# Side-chain swaps in a minibinder against a Streptomyces single-stranded DNA-binding protein

The binder covered a surface of the Streptomyces single-stranded DNA-binding protein built mostly from β-strands, where a patch of leucine and isoleucine side chains lay beside an exposed strand edge bearing charged residues. All structures and binding changes described here were computed, and none was measured.

Target sequence: MVGETVVTVVGNLTDDPEIRTTPSGDAVTHFTVASTPRTFDRQSNEWRDADTLFLRCSAWRQTAEHVARSLARGTRVIVQGRLHQRTYENKEGEKRTVIELEALEVGPSLRYADAAVGRISHSGAPGGTLFDTASSTPDETRGDLDGEKSAPRSPTHPF

Starting minibinder, 89 residues: QPIEFDLDGKADLEPQIRKMIRHMAHIVRQQQITDPEQIFSLIRLLIKAMAPSLKKNPKKARMALKGLGEFVAEEDKDRYRREMGALLQ

This is the structural model for those sequences.
């Protein structure tokens, strides 16, 4: 769409992401990114902090769940999304317009930290760890029979 | 302090305009946006967000248009005035 504005913002979460589920069952999370770039001011010949930009973001569905499980207050993130405006009434009944970023991509920034990437699987990879399914009762079981767990371990000696 | 505007006209508009312009500068610089259509799109979004208040206050509307116009190339300034003026009509 002409006029669509996609931007990328880098900064730190001001709070833990708050996740909710809509009546239709879609997950949504909101979080705010504080971005304070340093820029070189050629007129003063010095590096300076620009004012902090606080940008409210939203993410939906699976992205919302990954954000809520993976990111926390203070985490530095990179968010690419579409800027749009939203009008609401505050608790005093006053109409306000806020500029928000609807996230298309979200990730932790690795500029100052390591990250570990995990994949969420429902009972495990296909067959993967599969182990935790025991065989079952006649027809359903869930499984929690683990026949081999006992094999390996005590590896070591105490100490 | 998200980018937020008072549509009921109760807050002083000038600080909100200055904040908007600073946030525009931050986004343009951090993203290294040079495409004129992206610049216009972002300005249009901001002007539309403040339009109810700016329509009531021509002096502040001129202030907003002047500040946001700094992001517009000289050859595009006539188009800028026409398009943003229409939004504030």
């Amino acid at each position: 769409m002409v006029g669509e504005t996609v931007v990328t913002v880098v900064g730190n979460l001001t709070d833990d992401p708050e996740i909710r589920t809509t009546p239709s069952g879609d997950a949504v999370t909101h979080f705010t990114v504080a971005s304070t770039p340093r820029t070189f001011d050629r007129q003063s010949n010095e590096w300076r902090d620009a004012d902090t930009l606080f940008l409210r973001c939203s993410a939906w569905r699976q992205t919302a769940e990954h954000v809520a499980r993976s990111l926390a207050r203070g985490t530095r993130v990179i968010v690419q999304g579409r800027l749009h405006q939203r009008t609401y009434e505050n608790k005093e009944g006053e109409k306000r317009t806020v500029i928000e970023l609807e996230a298309l991509e979200v990730g932790p920034s690795l500029r100052y930290a390591d990250a570990a990437v995990g994949r969420i699987s429902h009972s495990g990879a296909p067959g993967g760890t599969l182990f935790d399914t025991a065989s079952s009762t006649p027809d359903e079981t869930r499984g929690d029979l683990d026949g081999e767990k006992s094999a390996p371990r005590s590896p070591t000696h105490p100490f | 302090q998200p980018i937020e505007f008072d549509l009921d006209g109760k807050a002083d508009l000038e600080p909100q305009i200055r904040k908007m312009i600073r946030h525009m500068a931050h986004i343009v610089r951090q993203q290294q946006i040079t495409d004129p259509e992206q610049i216009f799109s972002l300005i249009r979004l901001l002007i539309k967000a403040m339009a109810p208040s700016l329509k009531k206050n021509p002096k502040k509307a001129r202030m907003a248009l002047k500040g946001l116009g700094e992001f517009v190339a000289e050859e595009d300034k006539d188009r800028y005035r026409r398009e943003m003026g229409a939004l504030l009509q």

In the starting model, the binder's N-terminal segment paired with target residues K95 to I99 through backbone hydrogen bonds. Helix 1 crossed target L53, S35 and V7, while helix 2 rested against target T5, L83 and H84. Each candidate was made from, and compared with, the current lead, initially this design.

## The N-terminal strand and its surroundings

The candidate combining I3L and F5I, written I3→L and F5→I from here on, was predicted to keep the affinity of the current lead. Both positions retained their backbone hydrogen bonds, to target I99 and T97 respectively, although L3 lost contact with target L53 and I5 with I99. The pairing apparently tolerated other nonpolar shapes, but the lead was unchanged.

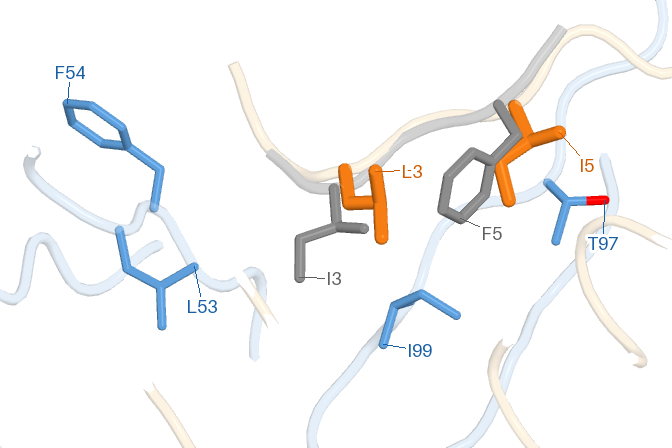
I3→L and F5→I beside target L53, F54, T97 and I99, with old side chains gray, new ones orange and target residues blue. Here and below, any dashes link polar atoms that lie close in one sampled model; a bond that most other predictions lack is treated as absent in the text.

With F5→Q and K48→N, predicted affinity worsened sharply. Binder F5 had lain against target I99, whereas K48 had only grazed target Q85. The candidate could not be placed reliably, so its contacts were unknown. A polar amide beside the hydrophobic patch was a plausible cause, though the swaps were not separated. Both were dropped.

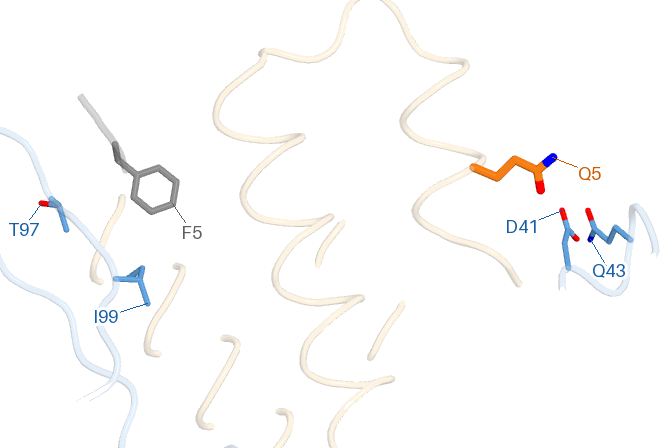
F5→Q laid onto the earlier design's pose, with target D41, Q43, T97 and I99.

The pair P2→Q and E4→Q was neutral for modelled binding and was not retained. Position 2 stayed at the fringe of the interface. Binder Q4 preserved the hydrogen bond to target Y88 and the contact with R96, suggesting that an amide could stand in for the carboxylate.

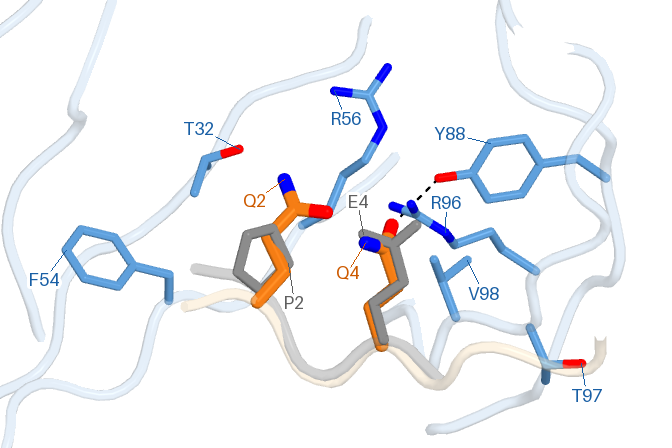
P2→Q and E4→Q with target F54, Y88, R96 and V98.

## The helical face

The H23→F candidate appeared, in the model, to bind far more strongly than the current lead. Histidine at this helix 1 position had touched target L53, and phenylalanine also reached L83 and I99. The larger, wholly nonpolar ring probably filled this aliphatic patch better and avoided the cost of burying histidine's nitrogens. This candidate became the current lead.

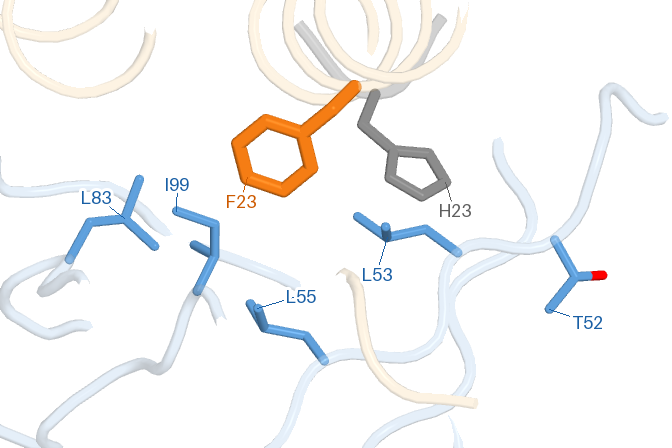
H23→F among target L53, L55, L83 and I99.

The candidate carrying S41→R and L42→Y was expected to lose affinity. Binder S41 had hydrogen-bonded to target T5 and the backbone of target E4, whereas arginine merely leaned on target G3. Y42 kept leucine's contact with target T5 and added contact with V7 and a hydrogen bond to the V6 backbone. Lost serine bonds or extra bulk may have outweighed those gains, and both swaps were discarded.

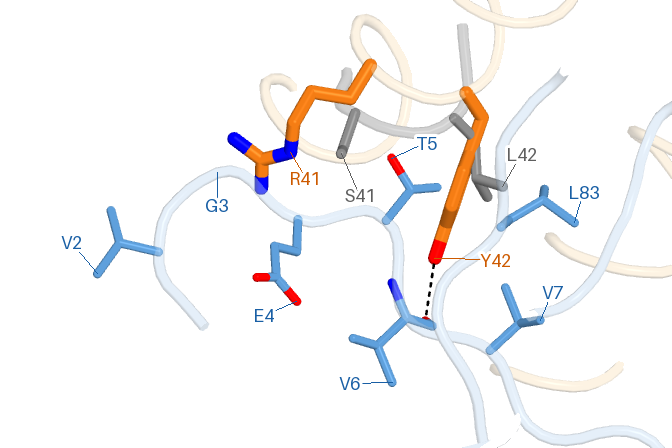
S41→R and L42→Y with target G3, E4, T5, V6 and V7.

## The strand edge and helix 2

After L7→H and D8→S, computed affinity improved. Binder H7 kept the backbone pairing with target K95, touched R96, and hydrogen-bonded to T97, against which leucine had simply rested. S8 stayed beside target E94 but lacked aspartate's hydrogen bond to the K95 backbone. Removing a negative charge next to that glutamate may have helped, although neither swap could be credited alone. Both joined H23→F in the current lead.

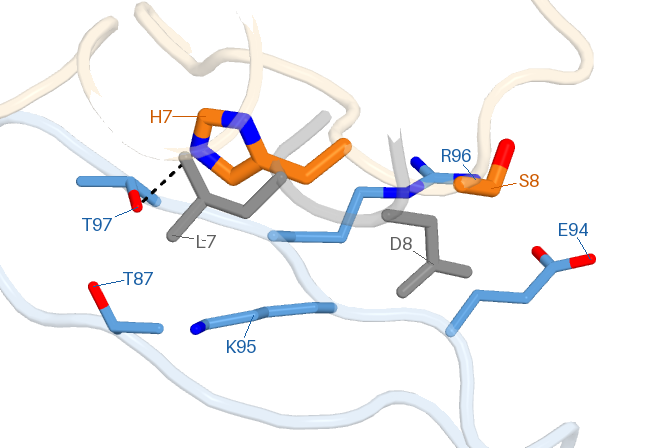
L7→H and D8→S along target E94, K95, R96 and T97.

The charge reversal K48→E was neutral for predicted binding and was not kept. Lysine and glutamate each only brushed target Q85, so this helix 2 position was probably too peripheral for its charge to matter.

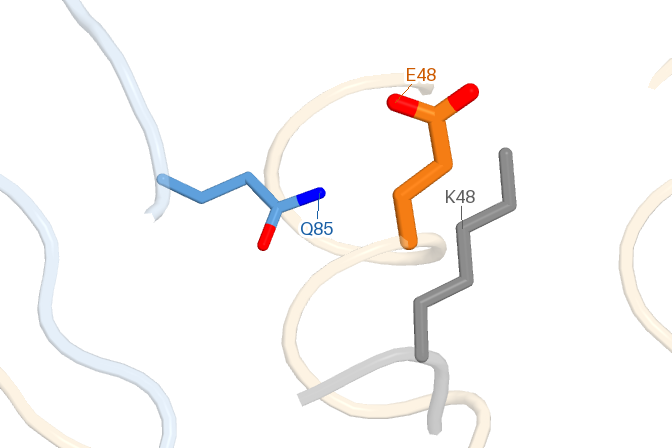
K48→E near target Q85.

The candidate with I3→F and F5→I seemed, by computation, to bind less strongly than the current lead. Backbone pairing survived at both positions, but F3 lost isoleucine's packing against target L53 and F54. Since F5→I had been tolerated alongside I3→L in an earlier background, a poorly fitting ring at position 3 was the likelier cause. The pair was set aside.

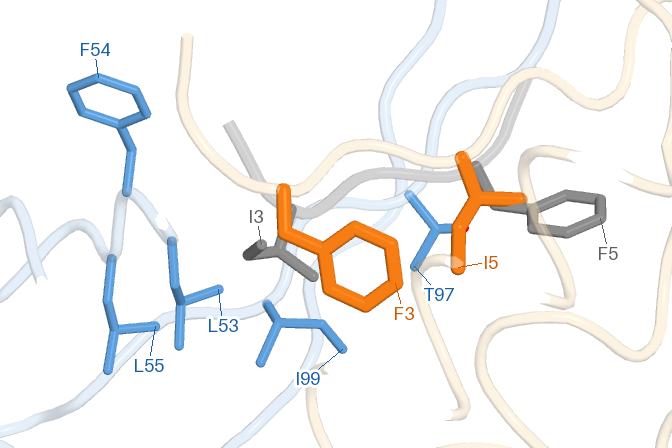
I3→F and F5→I with target L53, F54, L55, T97 and I99.

The I3→V candidate was expected to match the affinity of the current lead. Valine gave up the contacts with target L53 and F54 but still touched I99 and paired with its backbone. A smaller aliphatic residue thus appeared sufficient, and lost packing alone was unlikely to explain the phenylalanine result. Isoleucine stayed.

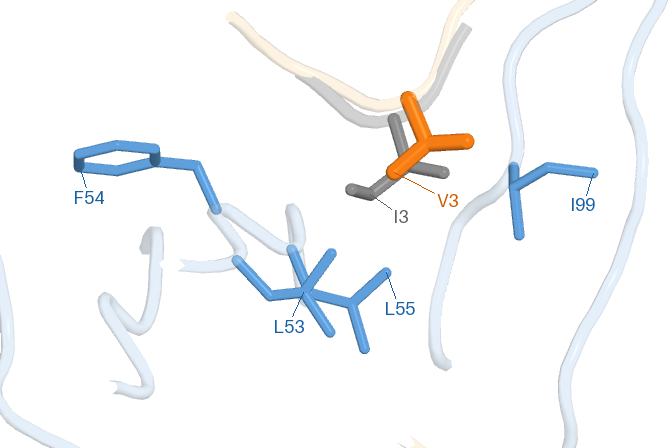
I3→V with target L53, F54, L55 and I99.

With S41→A, predicted affinity was maintained. Alanine could not form serine's side-chain hydrogen bond to target T5 and instead sat against target E4. That bond therefore seemed dispensable, pointing to bulk or charge as the trouble with S41→R and L42→Y. The lead retained serine.

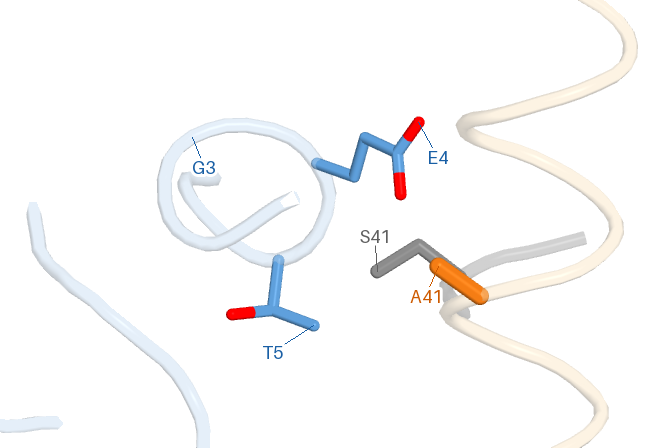
S41→A beside target G3, E4 and T5.

Together, H7→V and L42→I were neutral for computed binding, and neither was adopted. The valine kept the backbone pairing with target K95 and the contact with R96 but lost the hydrogen bond to T97. Binder I42 touched target V7 as well as T5. Either histidine's bond contributed little or gains elsewhere offset its loss.

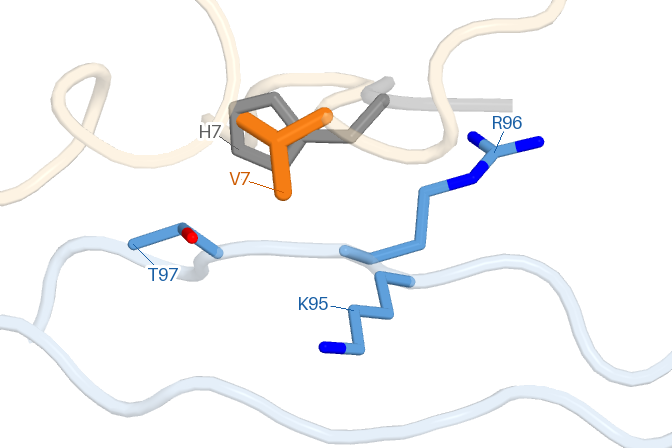
H7→V with target K95, R96 and T97.

## The N-terminal segment and helix 1

The P2→F candidate was modelled as binding about as strongly as the current lead. Proline had only skimmed target F54 and V98, while phenylalanine settled against F54. This aromatic contact brought no evident benefit, perhaps because it lay at the rim, and proline remained.

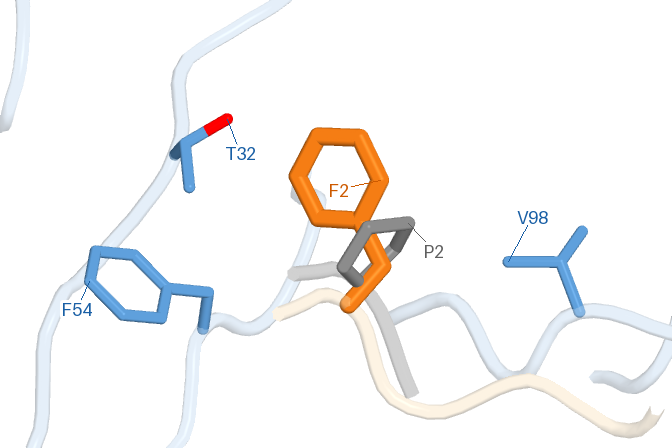
P2→F near target T32, F54 and V98.

The R22→N swap was predicted to leave affinity about where it stood. Binder R22 had formed a salt bridge with target D51 in the starting model but scarcely reached it in the current lead. Asparagine made no consistent contact, and there was apparently little to lose. The swap was not carried forward.

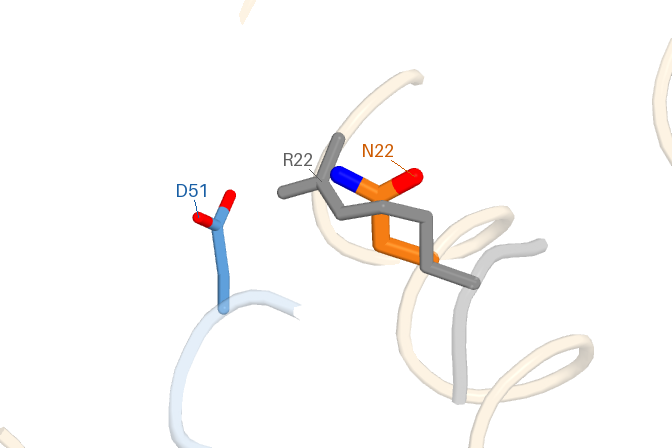
R22→N near target D51.

With F5→Y and I27→M, modelled affinity worsened, and both swaps were dropped. Y5 kept the backbone bond to target T97 and gained contact with I99, while M27 met target V7 as isoleucine had. Binder M20 and F23 lost touch with target I99 and L55 respectively, but that also happened in neutral candidates. The contacts did not explain the decline.

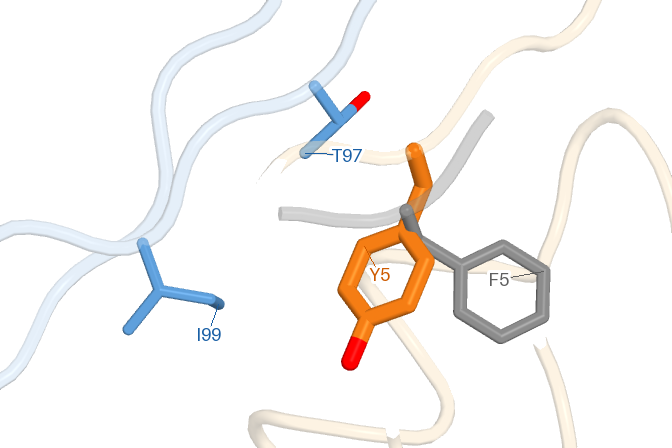
F5→Y beside target T97 and I99.

The terminal swap Q1→M was neutral for predicted binding. Both side chains lay against target F54, and added hydrophobicity presumably counted for little at the chain end. The lead kept glutamine.

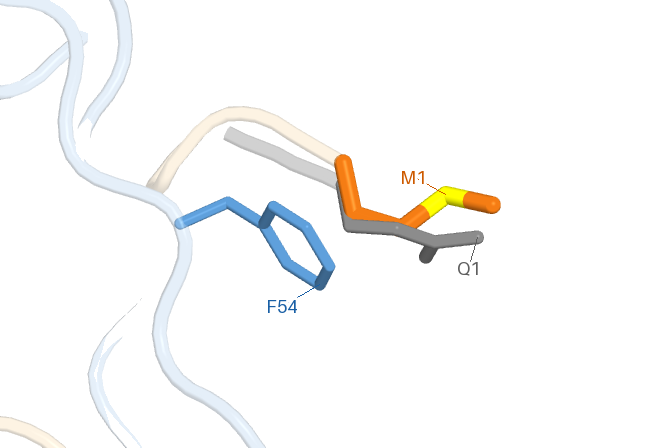
Q1→M beside target F54.

The P2→D candidate seemed, in the model, to bind about as well as the current lead and was not retained. Like proline, aspartate made only glancing contact with target F54, consistent with an exposed position indifferent to side-chain chemistry.

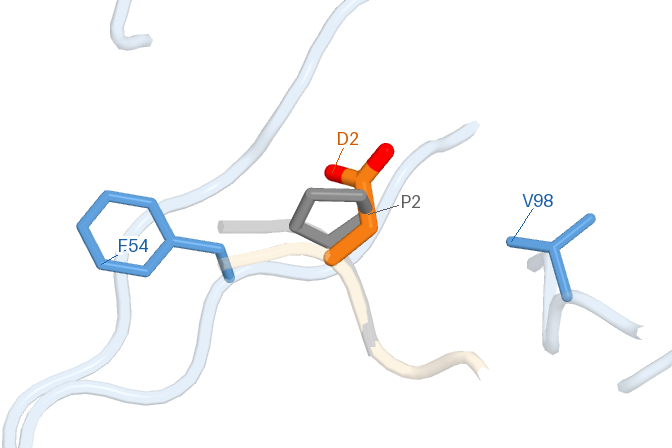
P2→D near target F54 and V98.

The candidate with F5→V and Q31→N was predicted to gain affinity. V5 preserved the backbone bond to target T97, and binder H7 now also rested against that threonine. N31 kept the contact with target V7 and the hydrogen bond to the T8 backbone, but lost glutamine's other contacts with T8. Valine's preference for β-strands may have helped, or the shorter amide may have fitted more easily, but the contacts did not settle this. Both swaps were kept.

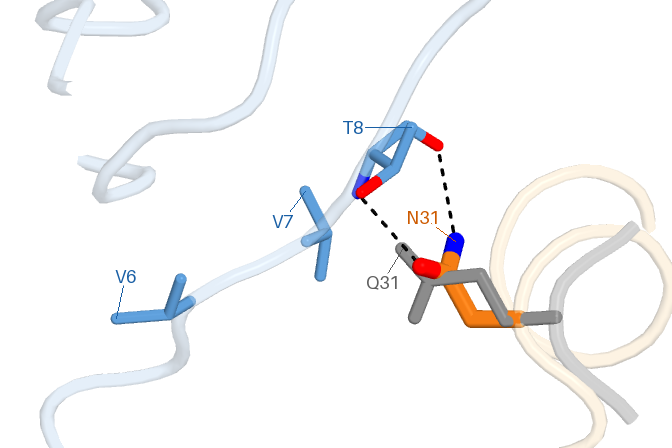
Q31→N with target V6, V7 and T8.

## The whole interface

The best design carried F5→V, L7→H, D8→S, H23→F and Q31→N. Its interface was modelled with confidence, and its predicted binding was far better than that of the starting design.

Final sequence: QPIEVDHSGKADLEPQIRKMIRFMAHIVRQNQITDPEQIFSLIRLLIKAMAPSLKKNPKKARMALKGLGEFVAEEDKDRYRREMGALLQ

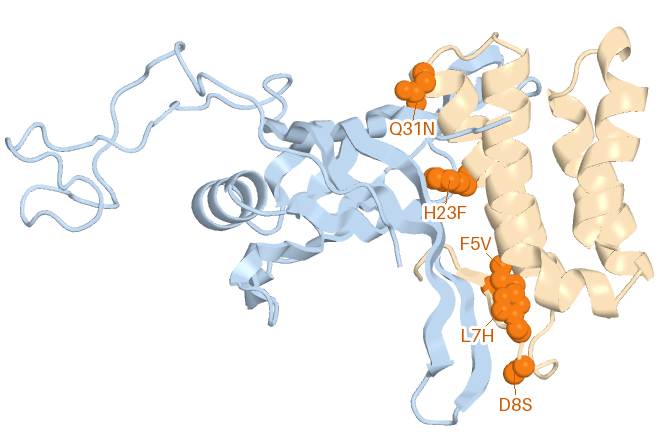
The final complex, with the target pale blue, the binder pale orange and side chains that differ from the start as orange spheres.

The predictions most clearly favored a nonpolar ring at binder position 23, seated among target L53, L55, L83 and I99. They also favored backbone pairing of binder positions 3, 5 and 7 with target I99, T97 and K95. Aliphatic residues suited position 3. The best combinations had valine at 5, histidine or valine at 7, uncharged serine at 8 beside target E94, and asparagine at 31 against the target T8 backbone, though each was tested only with a partner swap. Position 4 accepted an acid or an amide facing target Y88, and helix 2 fared best with a small residue at 41 and an aliphatic one at 42.

Single swaps at binder positions 1, 2, 22 and 48 made little difference. The predictions disfavored candidates with an aromatic ring at 3, tyrosine at 5 together with methionine at 27, or bulky residues at 41 and 42, and above all the one pairing glutamine at 5 with asparagine at 48.